# Minibinder substitutions against a fungal protein kinase

The target was a non-specific serine/threonine protein kinase from Leotiomyceta, possibly a single domain of it.

Target sequence: MVEDCHSEVTLDSDAPGNTDFTGVDSFVTSTAMTAERAYYHCGDFFIKRGLRPSEYKTTHRGTKHIPRLGKQRLQNEAATLRFIRRVSNIPVPTLYGAFEVDESFILIMEHIDGVAMSDLTEDQKCVVRTEVEQYLATLRGIKSNTIGGPSGIVLPPYRVMRPSDKNEWPRKVSKDGGYVFCHNDLAQHNIIVDPKTLKIRAIIDWE

Starting binder: MEEFFYLDLKASQDIFRKFYEILRFLFRILGLGDVFEEFERKTRRSGDYKKFLEDLPARLNPKFSFYVFE

All structures and binding outcomes described here were computed predictions, not measurements.

## 1. Binder positions 21 and 69

The first trial changed glutamate 21 to tryptophan and phenylalanine 69 to glutamine. Helical Glu21 had touched target Phe27, and Phe69 had rested on target Ala78, Ala79, Arg82 and Leu95.

Predicted binding was essentially unchanged from the start. Trp21 added target Ala15 and Pro16, while Gln69 only grazed Arg82, so gain and loss may have cancelled.

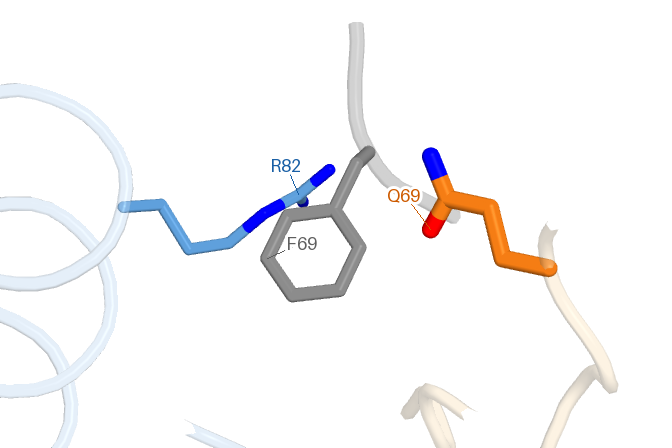
Phenylalanine 69 to glutamine near target Arg82, with the old binder overlaid on the new pose (old side chain gray, new orange, target blue). Here and below, any dashes link polar atoms that lie close in one sampled model; a bond that most other predictions lack is treated as absent in the text.

## 2. Binder position 8

Changing aspartate 8 to asparagine neutralized a strand residue with no lasting target contact.

This left predicted binding about level. Asn8 also stayed clear of the target, suggesting that the charge mattered little.

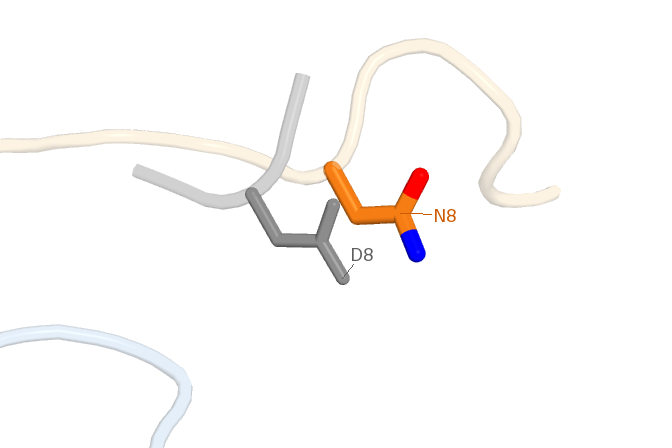
Aspartate 8 to asparagine, with no target residue within drawing range.

## 3. Binder positions 21 and 22

The substitutions were glutamate 21 to arginine and isoleucine 22 to valine. Both residues had touched target Phe27, and Ile22 also met Phe45, Ile47 and Ile108.

Predicted binding improved, making this the best design so far. Both positions kept their partners, while binder Glu3 gained contact with target Phe99 and the Glu100 backbone. Arginine may suit the nearby target Asp12 and Asp25, but neither substitution was tested alone.

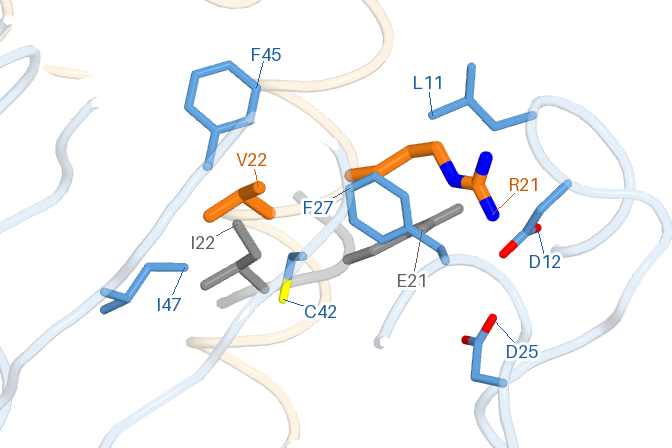
Glutamate 21 to arginine and isoleucine 22 to valine, among target Asp12, Asp25, Phe27, Phe45 and Ile47.

## 4. Binder position 18

Next came lysine 18 to tryptophan. The helical lysine had lain against target Phe27 and Phe45 and formed a salt bridge with Asp44.

Against the new best design so far, predicted binding was greatly reduced. Trp18 kept both aromatic partners and reached target Gly43, but the extra packing apparently could not replace the charge pair.

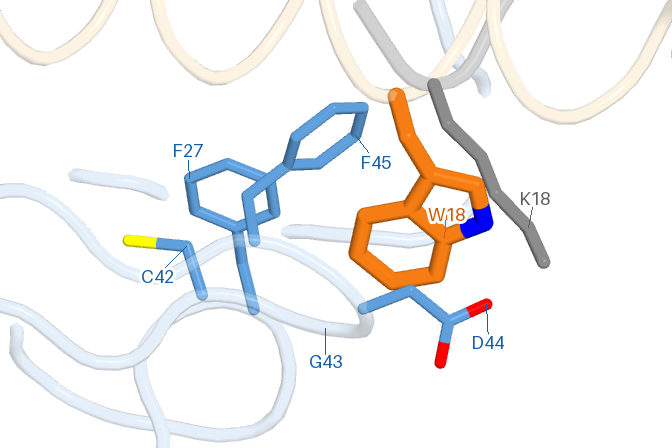
Lysine 18 to tryptophan, beside target Phe27, Gly43, Asp44 and Phe45.

## 5. Binder position 30

This trial changed leucine 30 to glutamate in the first helix. Leu30 had nestled against target Arg49, Arg52 and Val101, its backbone hydrogen bonding to Arg52.

A large reduction in predicted binding followed, with no reliable placement of the binder. Despite the arginines, the site probably favors a nonpolar group against Val101 and the arginines' hydrocarbon stems.

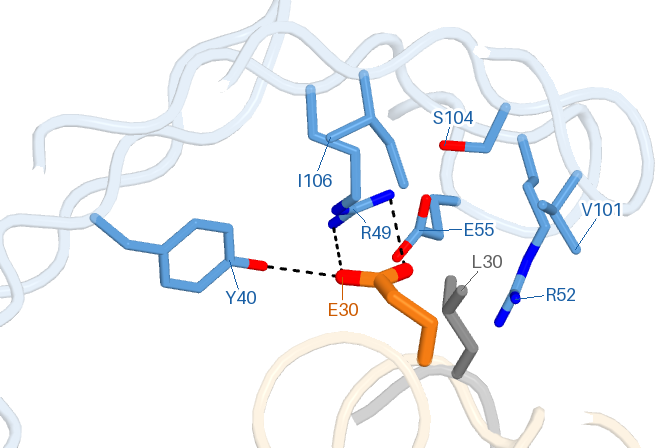
Leucine 30 to glutamate, near target Arg49, Arg52 and Val101.

## 6. Binder positions 4 and 30

Here phenylalanine 4 to leucine accompanied leucine 30 to glutamate. Phe4, in the first strand, had contacted target Arg82, Leu95, Gly97 and Ala98, and paired backbones with Ala98.

Again predicted binding was much reduced and the pose uncertain. Glu30 had done this alone, so the effect of Leu4 remained unknown.

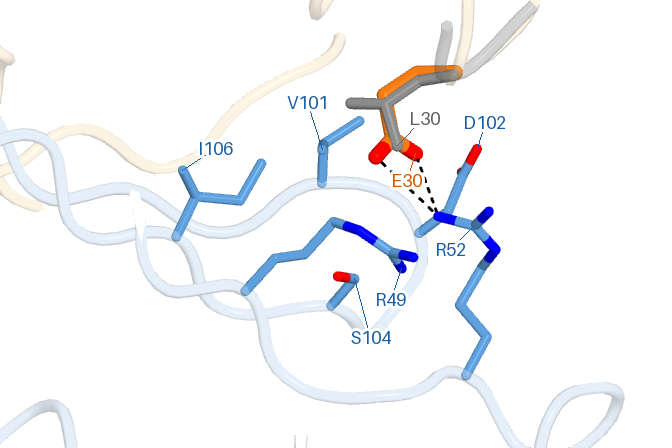
Leucine 30 to glutamate in the double variant, near target Arg49, Arg52 and Val101.

## 7. Binder positions 6 and 49

The pair tried was tyrosine 6 to tryptophan and tyrosine 49 to isoleucine. Tyr6 had shared a backbone hydrogen bond with target Tyr96, and Tyr49, in the third helix, had touched target Leu11.

There was little change in predicted binding, and neither substitution was kept. Trp6 only brushed target Tyr96 and Gly97, and Ile49 had no stable partner, suggesting that the original contacts were dispensable here.

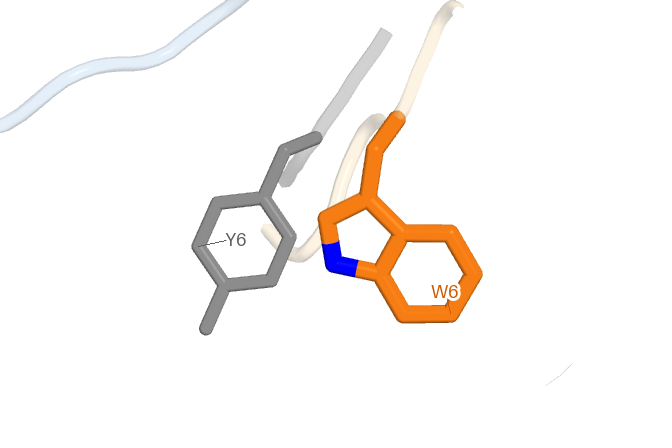
Tyrosine 6 to tryptophan, with the old binder overlaid on the new pose and no target residue within drawing range.

## 8. Binder position 32

Changing leucine 32 to glutamine altered a second-helix residue that had lightly touched target Val101 and Asp102.

Predicted binding improved, and this became the best design so far. Gln32 settled against both residues, and the shifted pose brought binder Tyr6, Ile15 and Leu23 onto target Thr94, Phe45 and Phe99, respectively. A polar amide plausibly suits the edge of this acidic loop better than leucine.

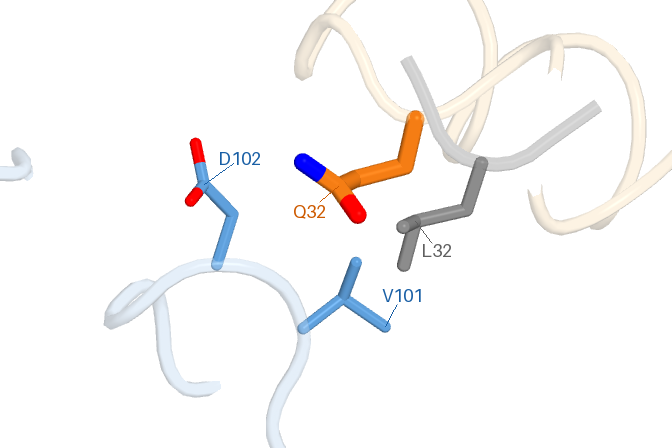
Leucine 32 to glutamine, beside target Val101 and Asp102.

## 9. Binder position 25

The substitution was phenylalanine 25 to tryptophan, in the first helix. Phe25 had sat against target Val28, Tyr40 and Cys42.

The result was reduced predicted binding. Trp25 added target Phe27, but binder Phe4 lost Arg82, Leu95 and Ala98. The larger ring may have levered the binder's strand away from its site.

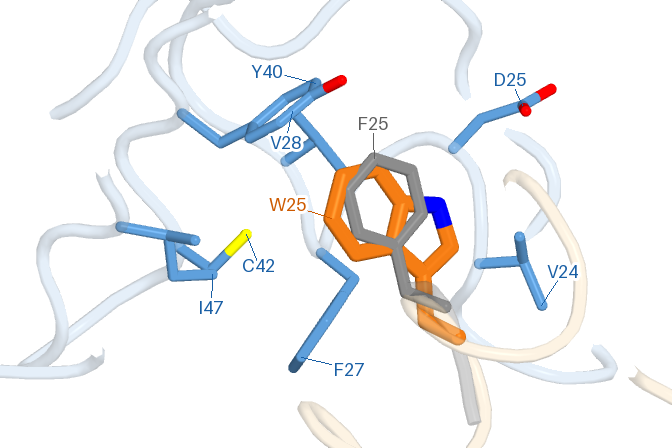
Phenylalanine 25 to tryptophan, among target Phe27, Val28, Tyr40 and Cys42.

## 10. Binder positions 6 and 19

This trial combined tyrosine 6 to alanine with phenylalanine 19 to leucine. Tyr6 had contacted target Thr94 and Tyr96, and helical Phe19 had met Phe45, Tyr96 and Ile108.

Together they reduced predicted binding. Leu19 kept the same partners, Ala6 lost its own, and binder Phe4 left target Leu95. Either smaller side chain could have loosened the packing around Tyr96.

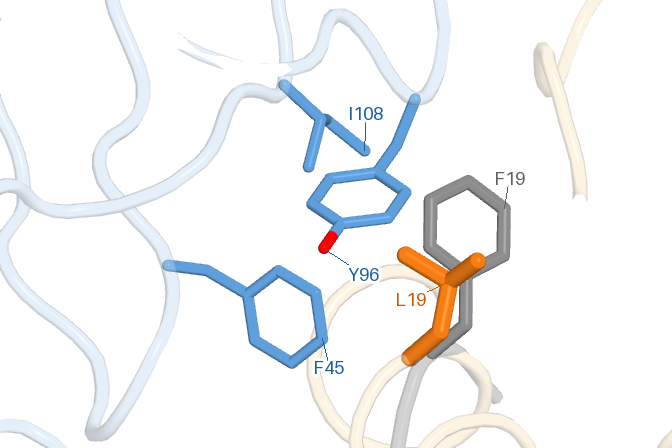
Phenylalanine 19 to leucine, against target Phe45, Tyr96 and Ile108.

## 11. Binder position 29

Next was isoleucine 29 to leucine, where the first helix touched target Tyr40.

Predicted binding held roughly steady, and Ile29 was retained. Leu29 also met Tyr40, so either branched hydrophobe seemed adequate.

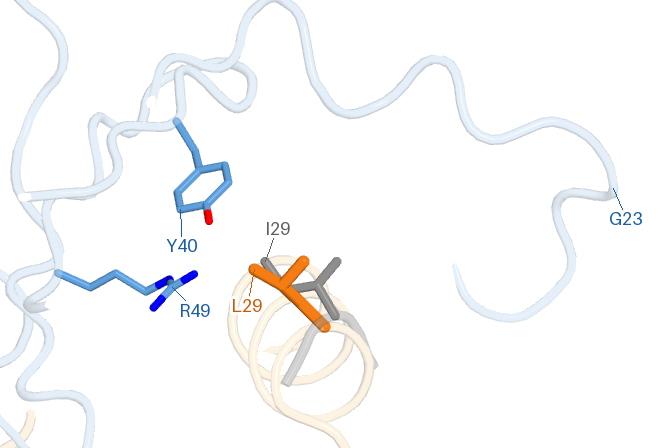
Isoleucine 29 to leucine, near target Gly23, Tyr40 and Arg49.

## 12. Binder positions 6 and 25

Here tyrosine 6 to alanine was paired with phenylalanine 25 to tryptophan, replacing the rings that had touched target Thr94 and Tyr96, and Val28, Tyr40 and Cys42, respectively.

Predicted binding was reduced. Trp25 added target Phe21 and Phe27, but Ala6 lost contact and binder Phe4 slipped from Arg82 and Leu95. Trp25 alone had behaved similarly, leaving the cost of Ala6 unclear.

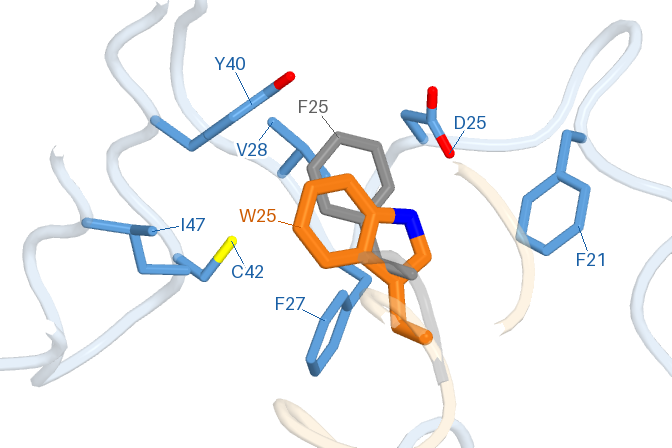
Phenylalanine 25 to tryptophan in the double variant, among target Phe21, Phe27, Val28, Tyr40 and Cys42.

## 13. Binder position 4

Changing phenylalanine 4 to threonine replaced the ring lying on target Arg82, Leu95, Gly97 and Ala98.

This sharply reduced predicted binding. Thr4 only grazed Ala98, and the backbone hydrogen bonds to target Ala98 and Tyr96 disappeared. The ring probably anchored the binder's strand alongside the target's.

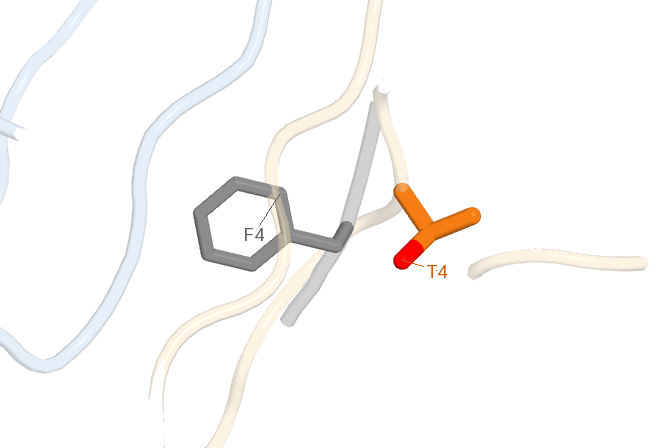
Phenylalanine 4 to threonine, with the old binder overlaid on the new pose and no target residue within drawing range.

## 14. Binder position 55

The substitution aspartate 55 to arginine reversed a charge in the third helix, where Asp55 had no persistent target contact.

The variant showed reduced predicted binding. Arg55 had no partner either, and although binder Tyr6 and Ile15 lost target Thr94 and Phase45's ring, the contacts offered no clear explanation.

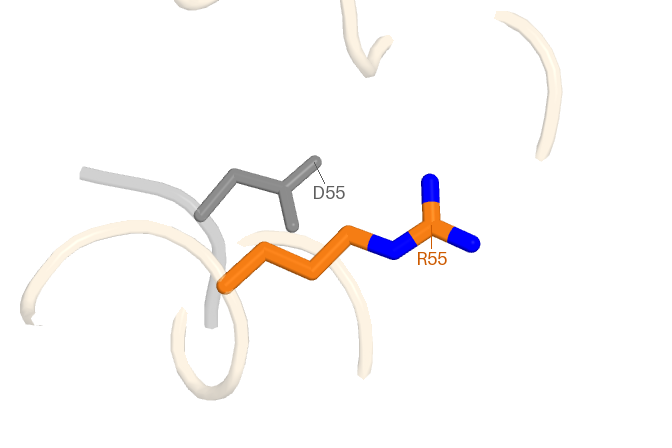
Aspartate 55 to arginine, with no target residue within drawing range.

## 15. Binder position 3

This trial changed glutamate 3 to aspartate in the first strand. Glu3 had leaned on target Phe99, close to the similarly charged Glu100.

Predicted binding was greatly reduced. Asp3 made no lasting contact, and binder Phe4 and Tyr6 lost their backbone hydrogen bonds to the target. Aspartate is shorter and favors strands less, which may have undone the pairing.

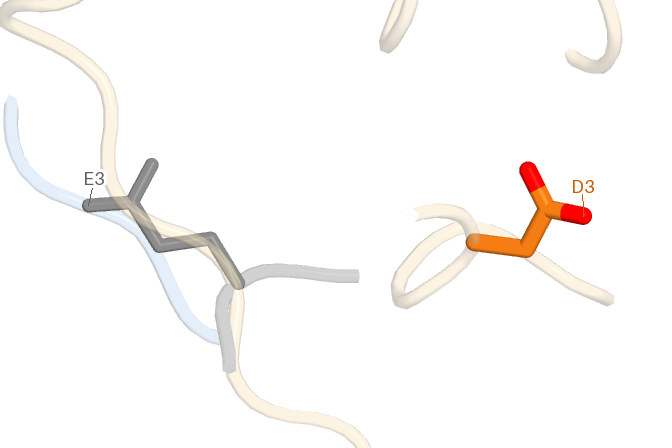
Glutamate 3 to aspartate, with the old binder overlaid on the new pose and no target residue within drawing range.

## 16. Binder position 30

The substitution was leucine 30 to glutamine. Leu30 had been lodged among target Arg49, Arg52, Val101 and Ser104.

The reduction in predicted binding was large, although Gln30 hydrogen bonded to both arginines, Ser104 and the Val101 backbone. As with glutamate, burying a polar group here probably cost more than it returned.

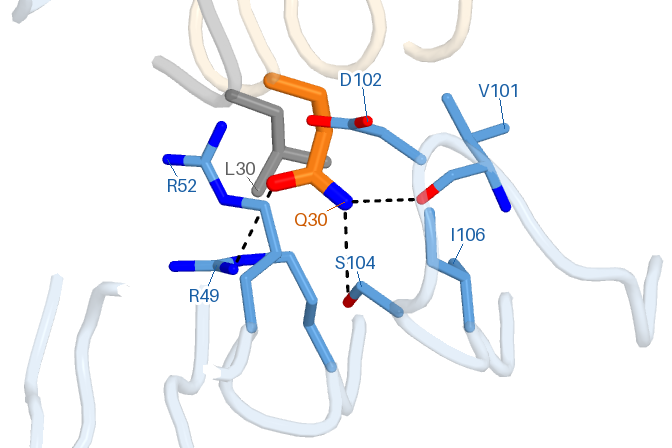
Leucine 30 to glutamine, among target Arg49, Arg52, Val101 and Ser104.

## What the predictions favored

The overall best came from trial 8, carrying Arg21, Val22 and Gln32. Its predicted binding was greatly improved over the start, with a confidently modelled interface.

Final binder: MEEFFYLDLKASQDIFRKFYRVLRFLFRILGQGDVFEEFERKTRRSGDYKKFLEDLPARLNPKFSFYVFE

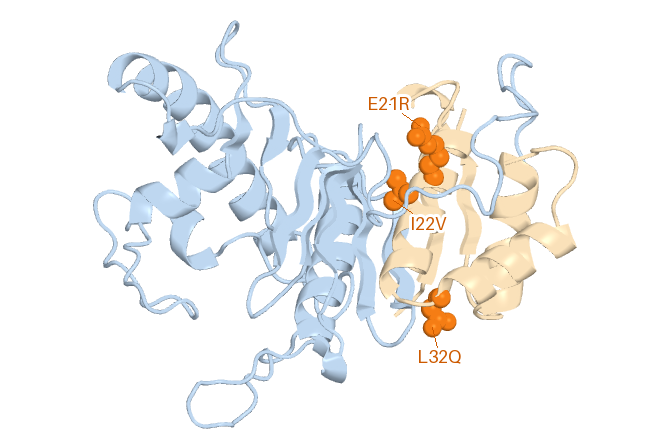
The final complex, with the target pale blue, the binder pale orange and the substituted side chains as orange spheres.

The predictions favored a binder strand paired with target Tyr96 and Ala98, with aromatic Phe4 as its apparent anchor and glutamate rather than aspartate at position 3. Beside it, the first helix laid nonpolar Phe19, Val22, Phe25 and Leu26 across the target's Tyr40, Phe45, Ile47 and Ile108, and placed Leu30 by Val101.

Polar residues suited the rim: binder Lys18 paired with target Asp44, Arg17 and Arg21 with Asp14, and Gln32 lay beside Asp102. The predictions argued against polar side chains at binder position 30, threonine at 4, tryptophan at 18 or 25, and arginine at 55, even where such changes added contacts.